Researcher: Which surface does this minibinder cover? The target is an Hda lid domain-containing protein from Alphaproteobacteria.

Target sequence: MQLAFTFPHPAGYRLEDFLPAPCNREALDAVLAWPDWPGPALILHGPPGSGRTHLAHIWRERAGALFVTGAELWEVADPLERLGTARALAVDDADLAAPRLLLQLYNLLVERRGHLLLTARAPVDRWGIALPDLLSRLKAAASVRIEAPDDALLAALLVKQLADRRLSVAPPIVAYLVARMDRSFAAAGRLVEALDRASLRARRPVTMAVARQALAEMAEMRARETGAES

Starting binder: MDEEEIRREFRRRGERAIRAGAEYARRNAGKKTRRSREIRFYAEEVARLLELAERNPALMTRPQAYVAAFELLAEEDRRR

Here is the predicted structure of the unmutated complex.
């Protein structure tokens, strides 16, 4: 597998695909305020599925930044050379990155008068950083928490993504789905794909029967994934 | 239902959401609960985005989403 600091811009991660909501508004505003940050870095933290990766790609597009995950940084032979002349870097799941490497990248970008966007599952205090120089720099950075999506945002995500596919859904079916889905951006996307497939297979719009079928497919996939891992 | 009927139906639902949001805000004036802020947020977004979509119908998917969000919150509020 090729490890790259550059990454094709994935469909669906643009600003116009993002739904501002009370849980994520502060984080979105911080991303859009670039380059007017208190320092060279912005840290976004929140639970899985809170939209961190989406916001990182919004910033990547605006800043022309390279993009990498924290886990990928362990596999790169010469990550400072791979950065090249870049002045902006997004590190997704930065709490998983090697601390010495992250410190080196941080310092290089500061020398270039560049910027760094970091995402993580938890605030910096919980990353377990033993390297004082890195911890000091990250504690000085602007840091914004993203809360989990509420049911209203999940409803909005389903309706928007279905409408983008020219599929409508009645309010009682939205409520039914929201009550039974995982609370994440990724789960909403997978559910929309399952709804689209079930609607096509049944040759019917998104009815309650189609909704039940999509949820059953999601539950079966999850059972296979957990069973295979055990 | 054709595309124009769908747009008119969502416009009607959006207008109802705006009115209900204004009524909710008046009834709960001075309250700064999470629920009150959420309802106000989504009602305001419906209003703003419906105006934009009037000038460009291709932008209707966001107002549709916020109408759905408002309707879910209103239903949950009634169950309490």

Modeller: It covers the target's stretch from Leu15 to Pro22 and a neighbouring helical face that includes Ala152, Ala156, Val159 and Lys160. This surface is largely nonpolar, bordered by acids such as Asp150 and Asp151, and the binder meets it with its second and third helices. All structures and binding effects here are computed, and would need experiments to confirm them.

Researcher: What do the binder mutations Tyr42Gly and Leu72Ile do together?

Modeller: They are expected to hurt badly. In the starting design, Tyr42 rests against the target's Pro22 and Ala152, and Leu72 against Asp151 and Ala175. The variant has no reliable placement on the target. Glycine removes the ring and isoleucine branches closer to the backbone, so either could spoil the fit.

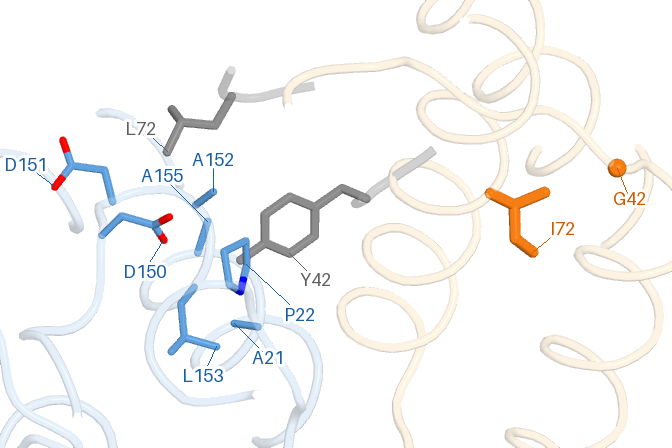
Tyr42Gly and Leu72Ile on the earlier pose near target Pro22, Asp151 and Ala152, with old side chains gray, new ones orange and target residues blue. Each close-up shows one of several predicted models, with close polar atoms joined by dashes; the text counts only contacts that most of the models share.

Researcher: And Thr61Ser with Ala68Ser, both on the third helix?

Modeller: This pair is expected to help. Thr61 touches the target's Ala163, whereas Ser61 lies against Lys160 and hydrogen-bonds to Asp164. Position 68 stays against Val159. The new hydrogen bond is a plausible reason, though neither mutation appears alone. Both carry forward in the best design so far.

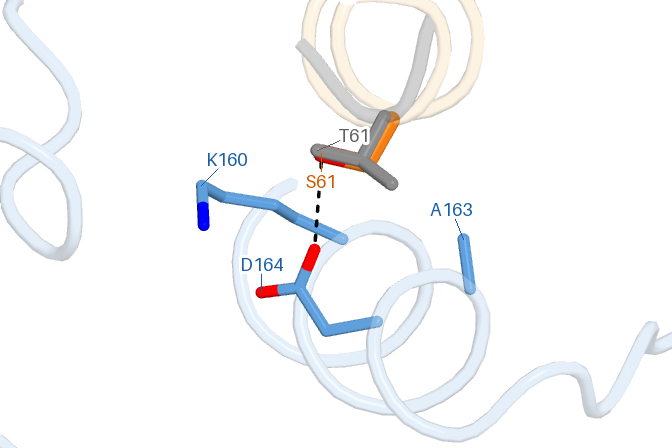
Thr61Ser with target Lys160, Ala163 and Asp164.

Researcher: What about Ala65Leu with Ala69Val?

Modeller: That should hurt a great deal. Ala65 sits against the target's Ala156 and Lys160, and Ala69 against Ala152. With both enlarged, the binding mode becomes uncertain, perhaps because the helices can no longer approach closely.

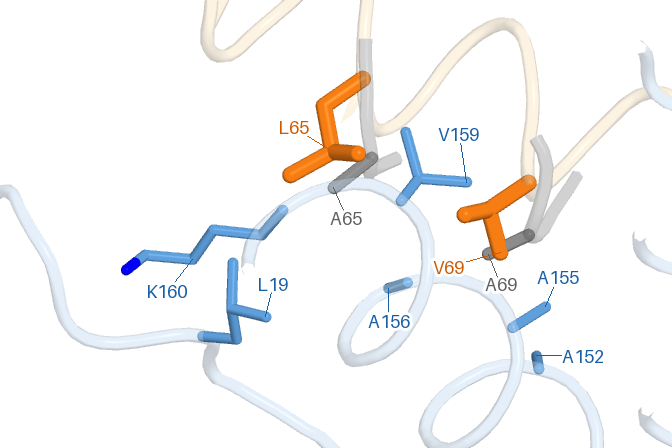
Ala65Leu and Ala69Val with target Ala152, Ala156 and Lys160.

Researcher: How does Leu72Ala fare alone?

Modeller: It is expected to hurt severely. Leucine reaches the target's Asp151 and Ala175, and with alanine no dependable complex emerges. The longer nonpolar side chain probably fills space that a methyl group leaves empty.

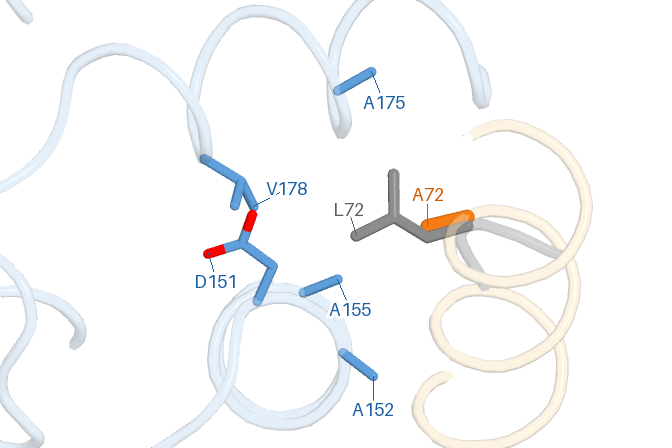
Leu72Ala on the earlier pose near target Asp151 and Ala175.

Researcher: Suppose the binder takes Phe41His and Arg62Glu.

Modeller: Expect them to hurt heavily. Phe41 covers the target's Pro20, Ala21 and Pro22, while Arg62 hydrogen-bonds to the backbone of Leu15, Glu16 and Phe18. The variant has no clear docking position. Histidine is more polar, and glutamate cannot donate hydrogen bonds to backbone carbonyls, so both are suspects.

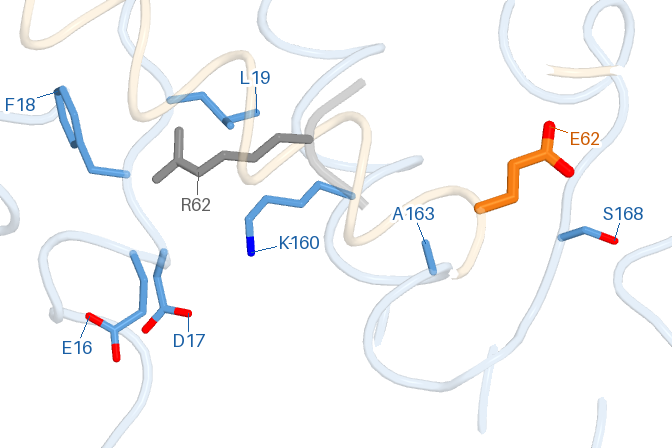
Arg62Glu on the earlier pose near target Glu16, Phe18 and Leu19.

Researcher: What happens with just Ala65Gln?

Modeller: It is expected to hurt sharply. Alanine fits against the target's Ala156 and Lys160, but glutamine leaves the placement unresolved. This single mutation suggests there is little room here for a long side chain.

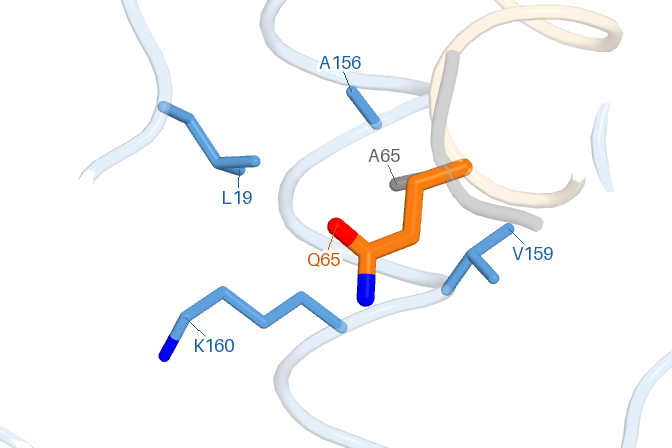
Ala65Gln with target Ala156, Val159 and Lys160.

Researcher: And Phe41Lys with Arg62Met?

Modeller: These should hurt greatly, and no trustworthy arrangement is predicted. Lysine puts a charge where a ring covers the target's prolines. Methionine might still touch Leu19, but cannot make arginine's hydrogen bonds to the target backbone. Their separate effects are unknown.

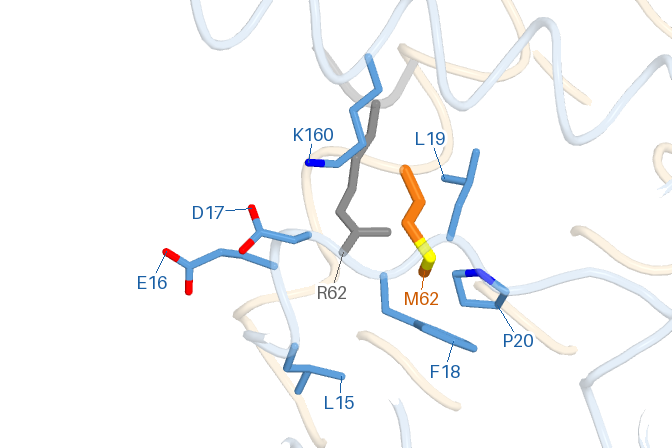
Arg62Met with target Leu15, Glu16, Phe18 and Leu19.

Researcher: What does Phe10Tyr do, on the first helix?

Modeller: It is expected to help, and joins the best design so far. Phe10 has no persistent contact with the target, while tyrosine, with its added hydroxyl, just grazes Val159 and Val169. Such light contact does not really explain the gain.

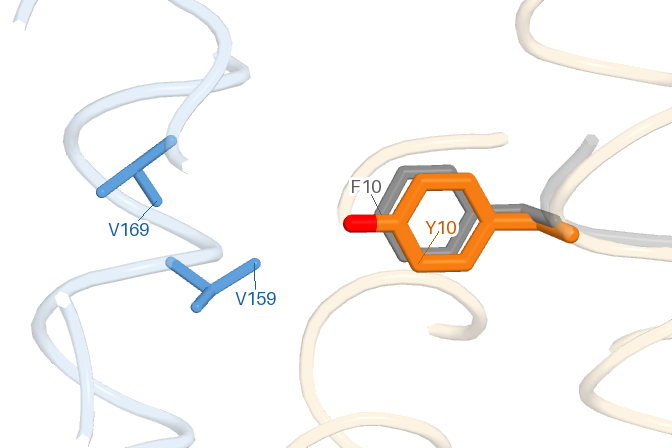
Phe10Tyr with target Val159 and Val169.

Researcher: How about Tyr42Lys?

Modeller: By itself it is expected to hurt badly. Tyrosine spans the target's Pro22 and Ala152, and with lysine the binder finds no convincing position. A flexible, charged chain seems a poor substitute for a flat ring on this nonpolar patch.

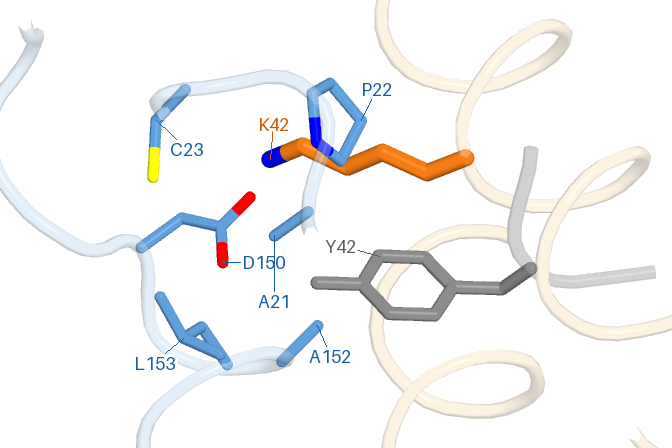
Tyr42Lys on the earlier pose near target Pro22 and Ala152.

Researcher: What comes of Tyr66Asn with Leu73Phe?

Modeller: The prediction is that they hurt considerably. Tyr66 leans on the target's Leu19 and hydrogen-bonds to the Pro20 backbone, and Leu73 touches Ala152. The variant's contacts cannot be assigned reliably. Asparagine may be too short, phenylalanine too bulky, or both.

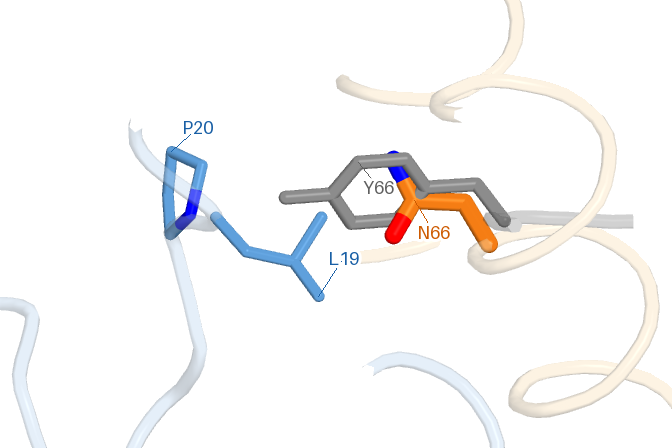
Tyr66Asn with target Leu19 and Pro20.

Researcher: And Arg13Trp with Tyr66Val?

Modeller: A large loss is predicted here too. Arg13, on the first helix, lies against the target's Pro171. Tryptophan trades its charge for bulk, while valine lacks Tyr66's reach and its hydroxyl for the Pro20 backbone. Either could account for the ill-defined complex.

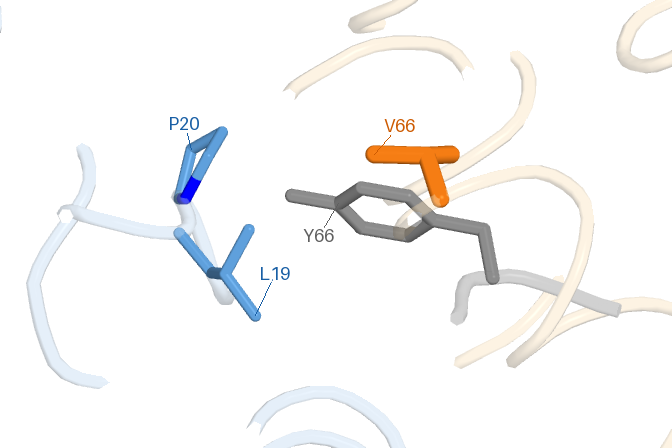
Tyr66Val with target Leu19 and Pro20.

Researcher: What about Arg13Glu with Glu38Ser?

Modeller: They are expected to hurt a lot, although the binder still docks. Position 13 loses the target's Pro171. Ser38 removes an acid from beside Asp150, but only brushes that residue and Pro22. The binder's Tyr42 gains contact with Ala21, while its Arg37 loses Pro22 and a salt bridge to Glu147. The lost contacts may outweigh any relief of charge repulsion.

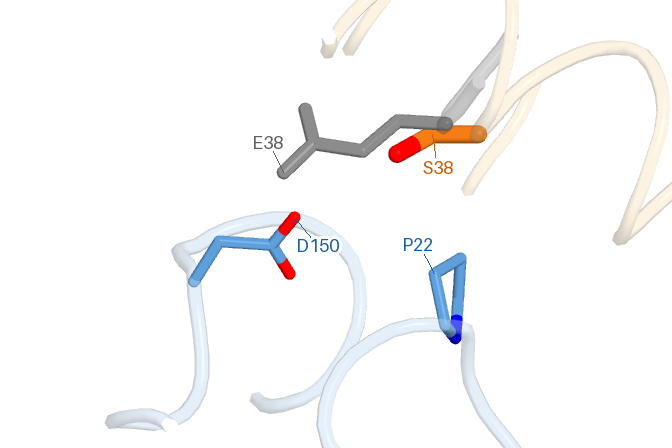
Glu38Ser with target Pro22 and Asp150.

Researcher: How do Tyr42Ser and Tyr66Met fare?

Modeller: Together they should hurt severely. Serine is probably too small to span the target's Pro22 and Ala152, and methionine cannot donate a hydrogen bond to Pro20. With both rings gone, the prediction settles on no firm binding mode.

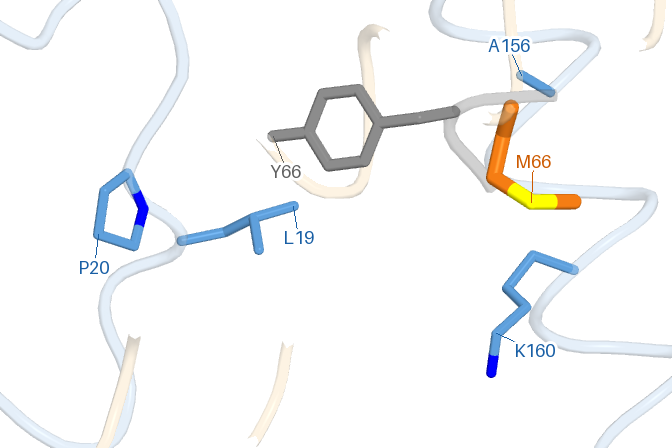
Tyr66Met with target Leu19 and Pro20.

Researcher: And Ala69Val with Glu76Asp?

Modeller: This pair is expected to hurt greatly. Val69 extends alanine's contact with the target's Ala152 to Ala155 and Ala156, and Asp76 withdraws from the like-charged Asp151. However, the binder's Leu72 trades Asp151 for Pro171 and Val174, and Arg37 loses Pro22 and Glu147. Valine may be nudging the helix out of place, though its effect is not isolated.

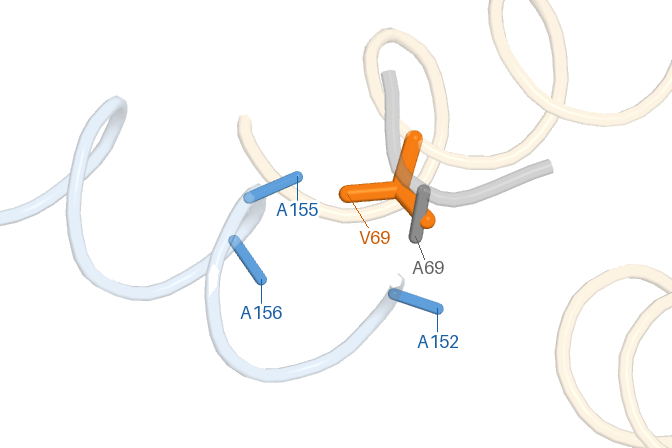
Ala69Val with target Ala152, Ala155 and Ala156.

Researcher: What do Glu38Gln and Ala65Gly do?

Modeller: They are expected to help, and both enter the best design so far. Glu38 puts a negative charge against the target's Asp150, whereas neutral Gln38 hydrogen-bonds to it. Gly65 only skims Ala156, Val159 and Lys160, where alanine makes firmer contact. Replacing repulsion with a hydrogen bond is an appealing explanation, but glycine may contribute. Arg37 loses Pro22 and Glu147 here too, so those contacts appear dispensable.

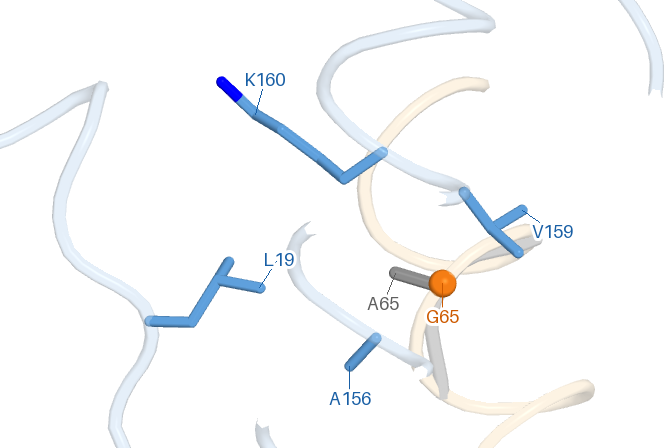
Ala65Gly with target Ala156, Val159 and Lys160.

Researcher: What about Glu3Asp with Tyr66Phe?

Modeller: Though chemically modest, they are expected to hurt badly, leaving the docking uncertain. Glu3, on the first helix, forms a salt bridge with the target's Arg166, which the shorter aspartate may not reach. Phenylalanine keeps the ring but lacks a hydroxyl for the Pro20 backbone. Either loss could matter.

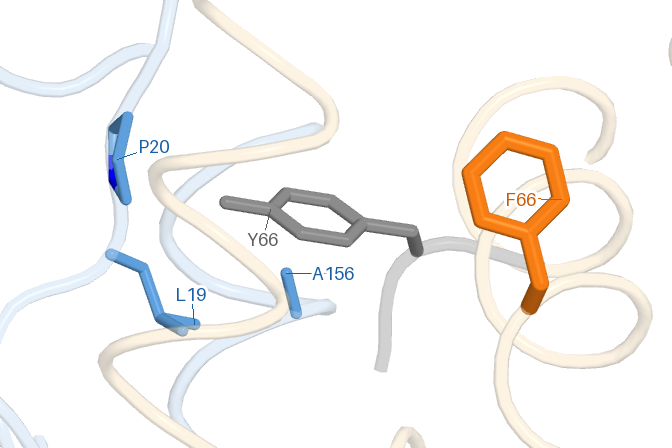
Tyr66Phe on the earlier pose near target Leu19 and Pro20.

Researcher: And Arg13Leu?

Modeller: It is expected to hurt strongly. Arg13 now makes only glancing contact with the target's Pro171, yet leucine leaves no credible placement. The contacts do not explain this; arginine might support the binder's own fold or its charge balance.

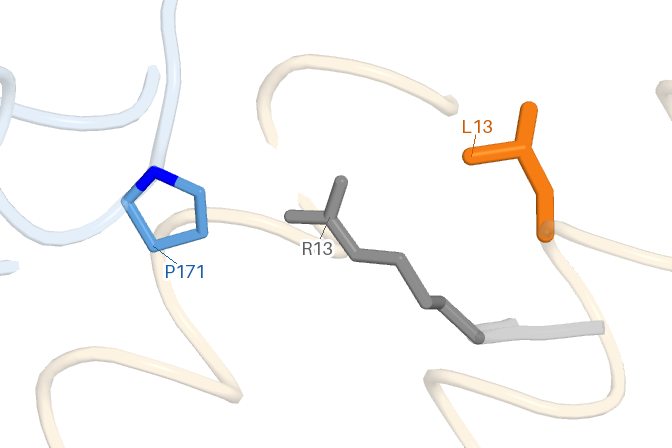
Arg13Leu with target Pro171.

Researcher: Which design is best overall?

Modeller: The one carrying Phe10Tyr, Glu38Gln, Thr61Ser, Ala65Gly and Ala68Ser. It is predicted to be far better than the start, with a confidently modelled interface.

Final binder: MDEEEIRREYRRRGERAIRAGAEYARRNAGKKTRRSRQIRFYAEEVARLLELAERNPALMSRPQGYVSAFELLAEEDRRR

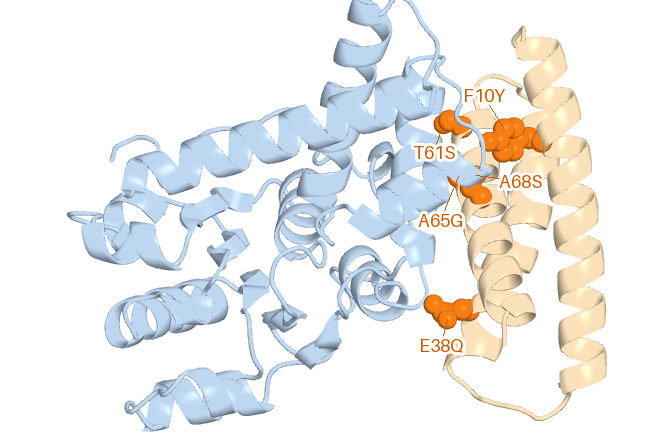
The final complex, with the target pale blue, the binder pale orange and side chains that differ from the start as orange spheres.

Researcher: So what does this target want from a binder?

Modeller: The predictions favor rings at binder positions 41 and 42, over the target's Pro20 to Pro22 and Ala152, and leucine at 72, reaching Asp151 and Ala175. They favor keeping Arg62 and Tyr66 to hydrogen-bond with the target backbone. Of these positions, only 42 and 72 have single mutations as evidence.

Along the target's helical face, small side chains are preferred: glycine or alanine at 65, serine at 68 and alanine at 69. At the edges, the predictions favor neutral hydrogen-bond donors, with Gln38 facing Asp150 and Ser61 facing Asp164, and the final model has salt bridges from Glu3 to Arg166 and Arg34 to Glu147. Tyr10 and Arg13 are preferred for reasons that remain unclear. The changes to avoid are adding bulk at 65 and probably 69, shortening Leu72, and giving up the aromatic rings or the hydrogen bonds to the target backbone.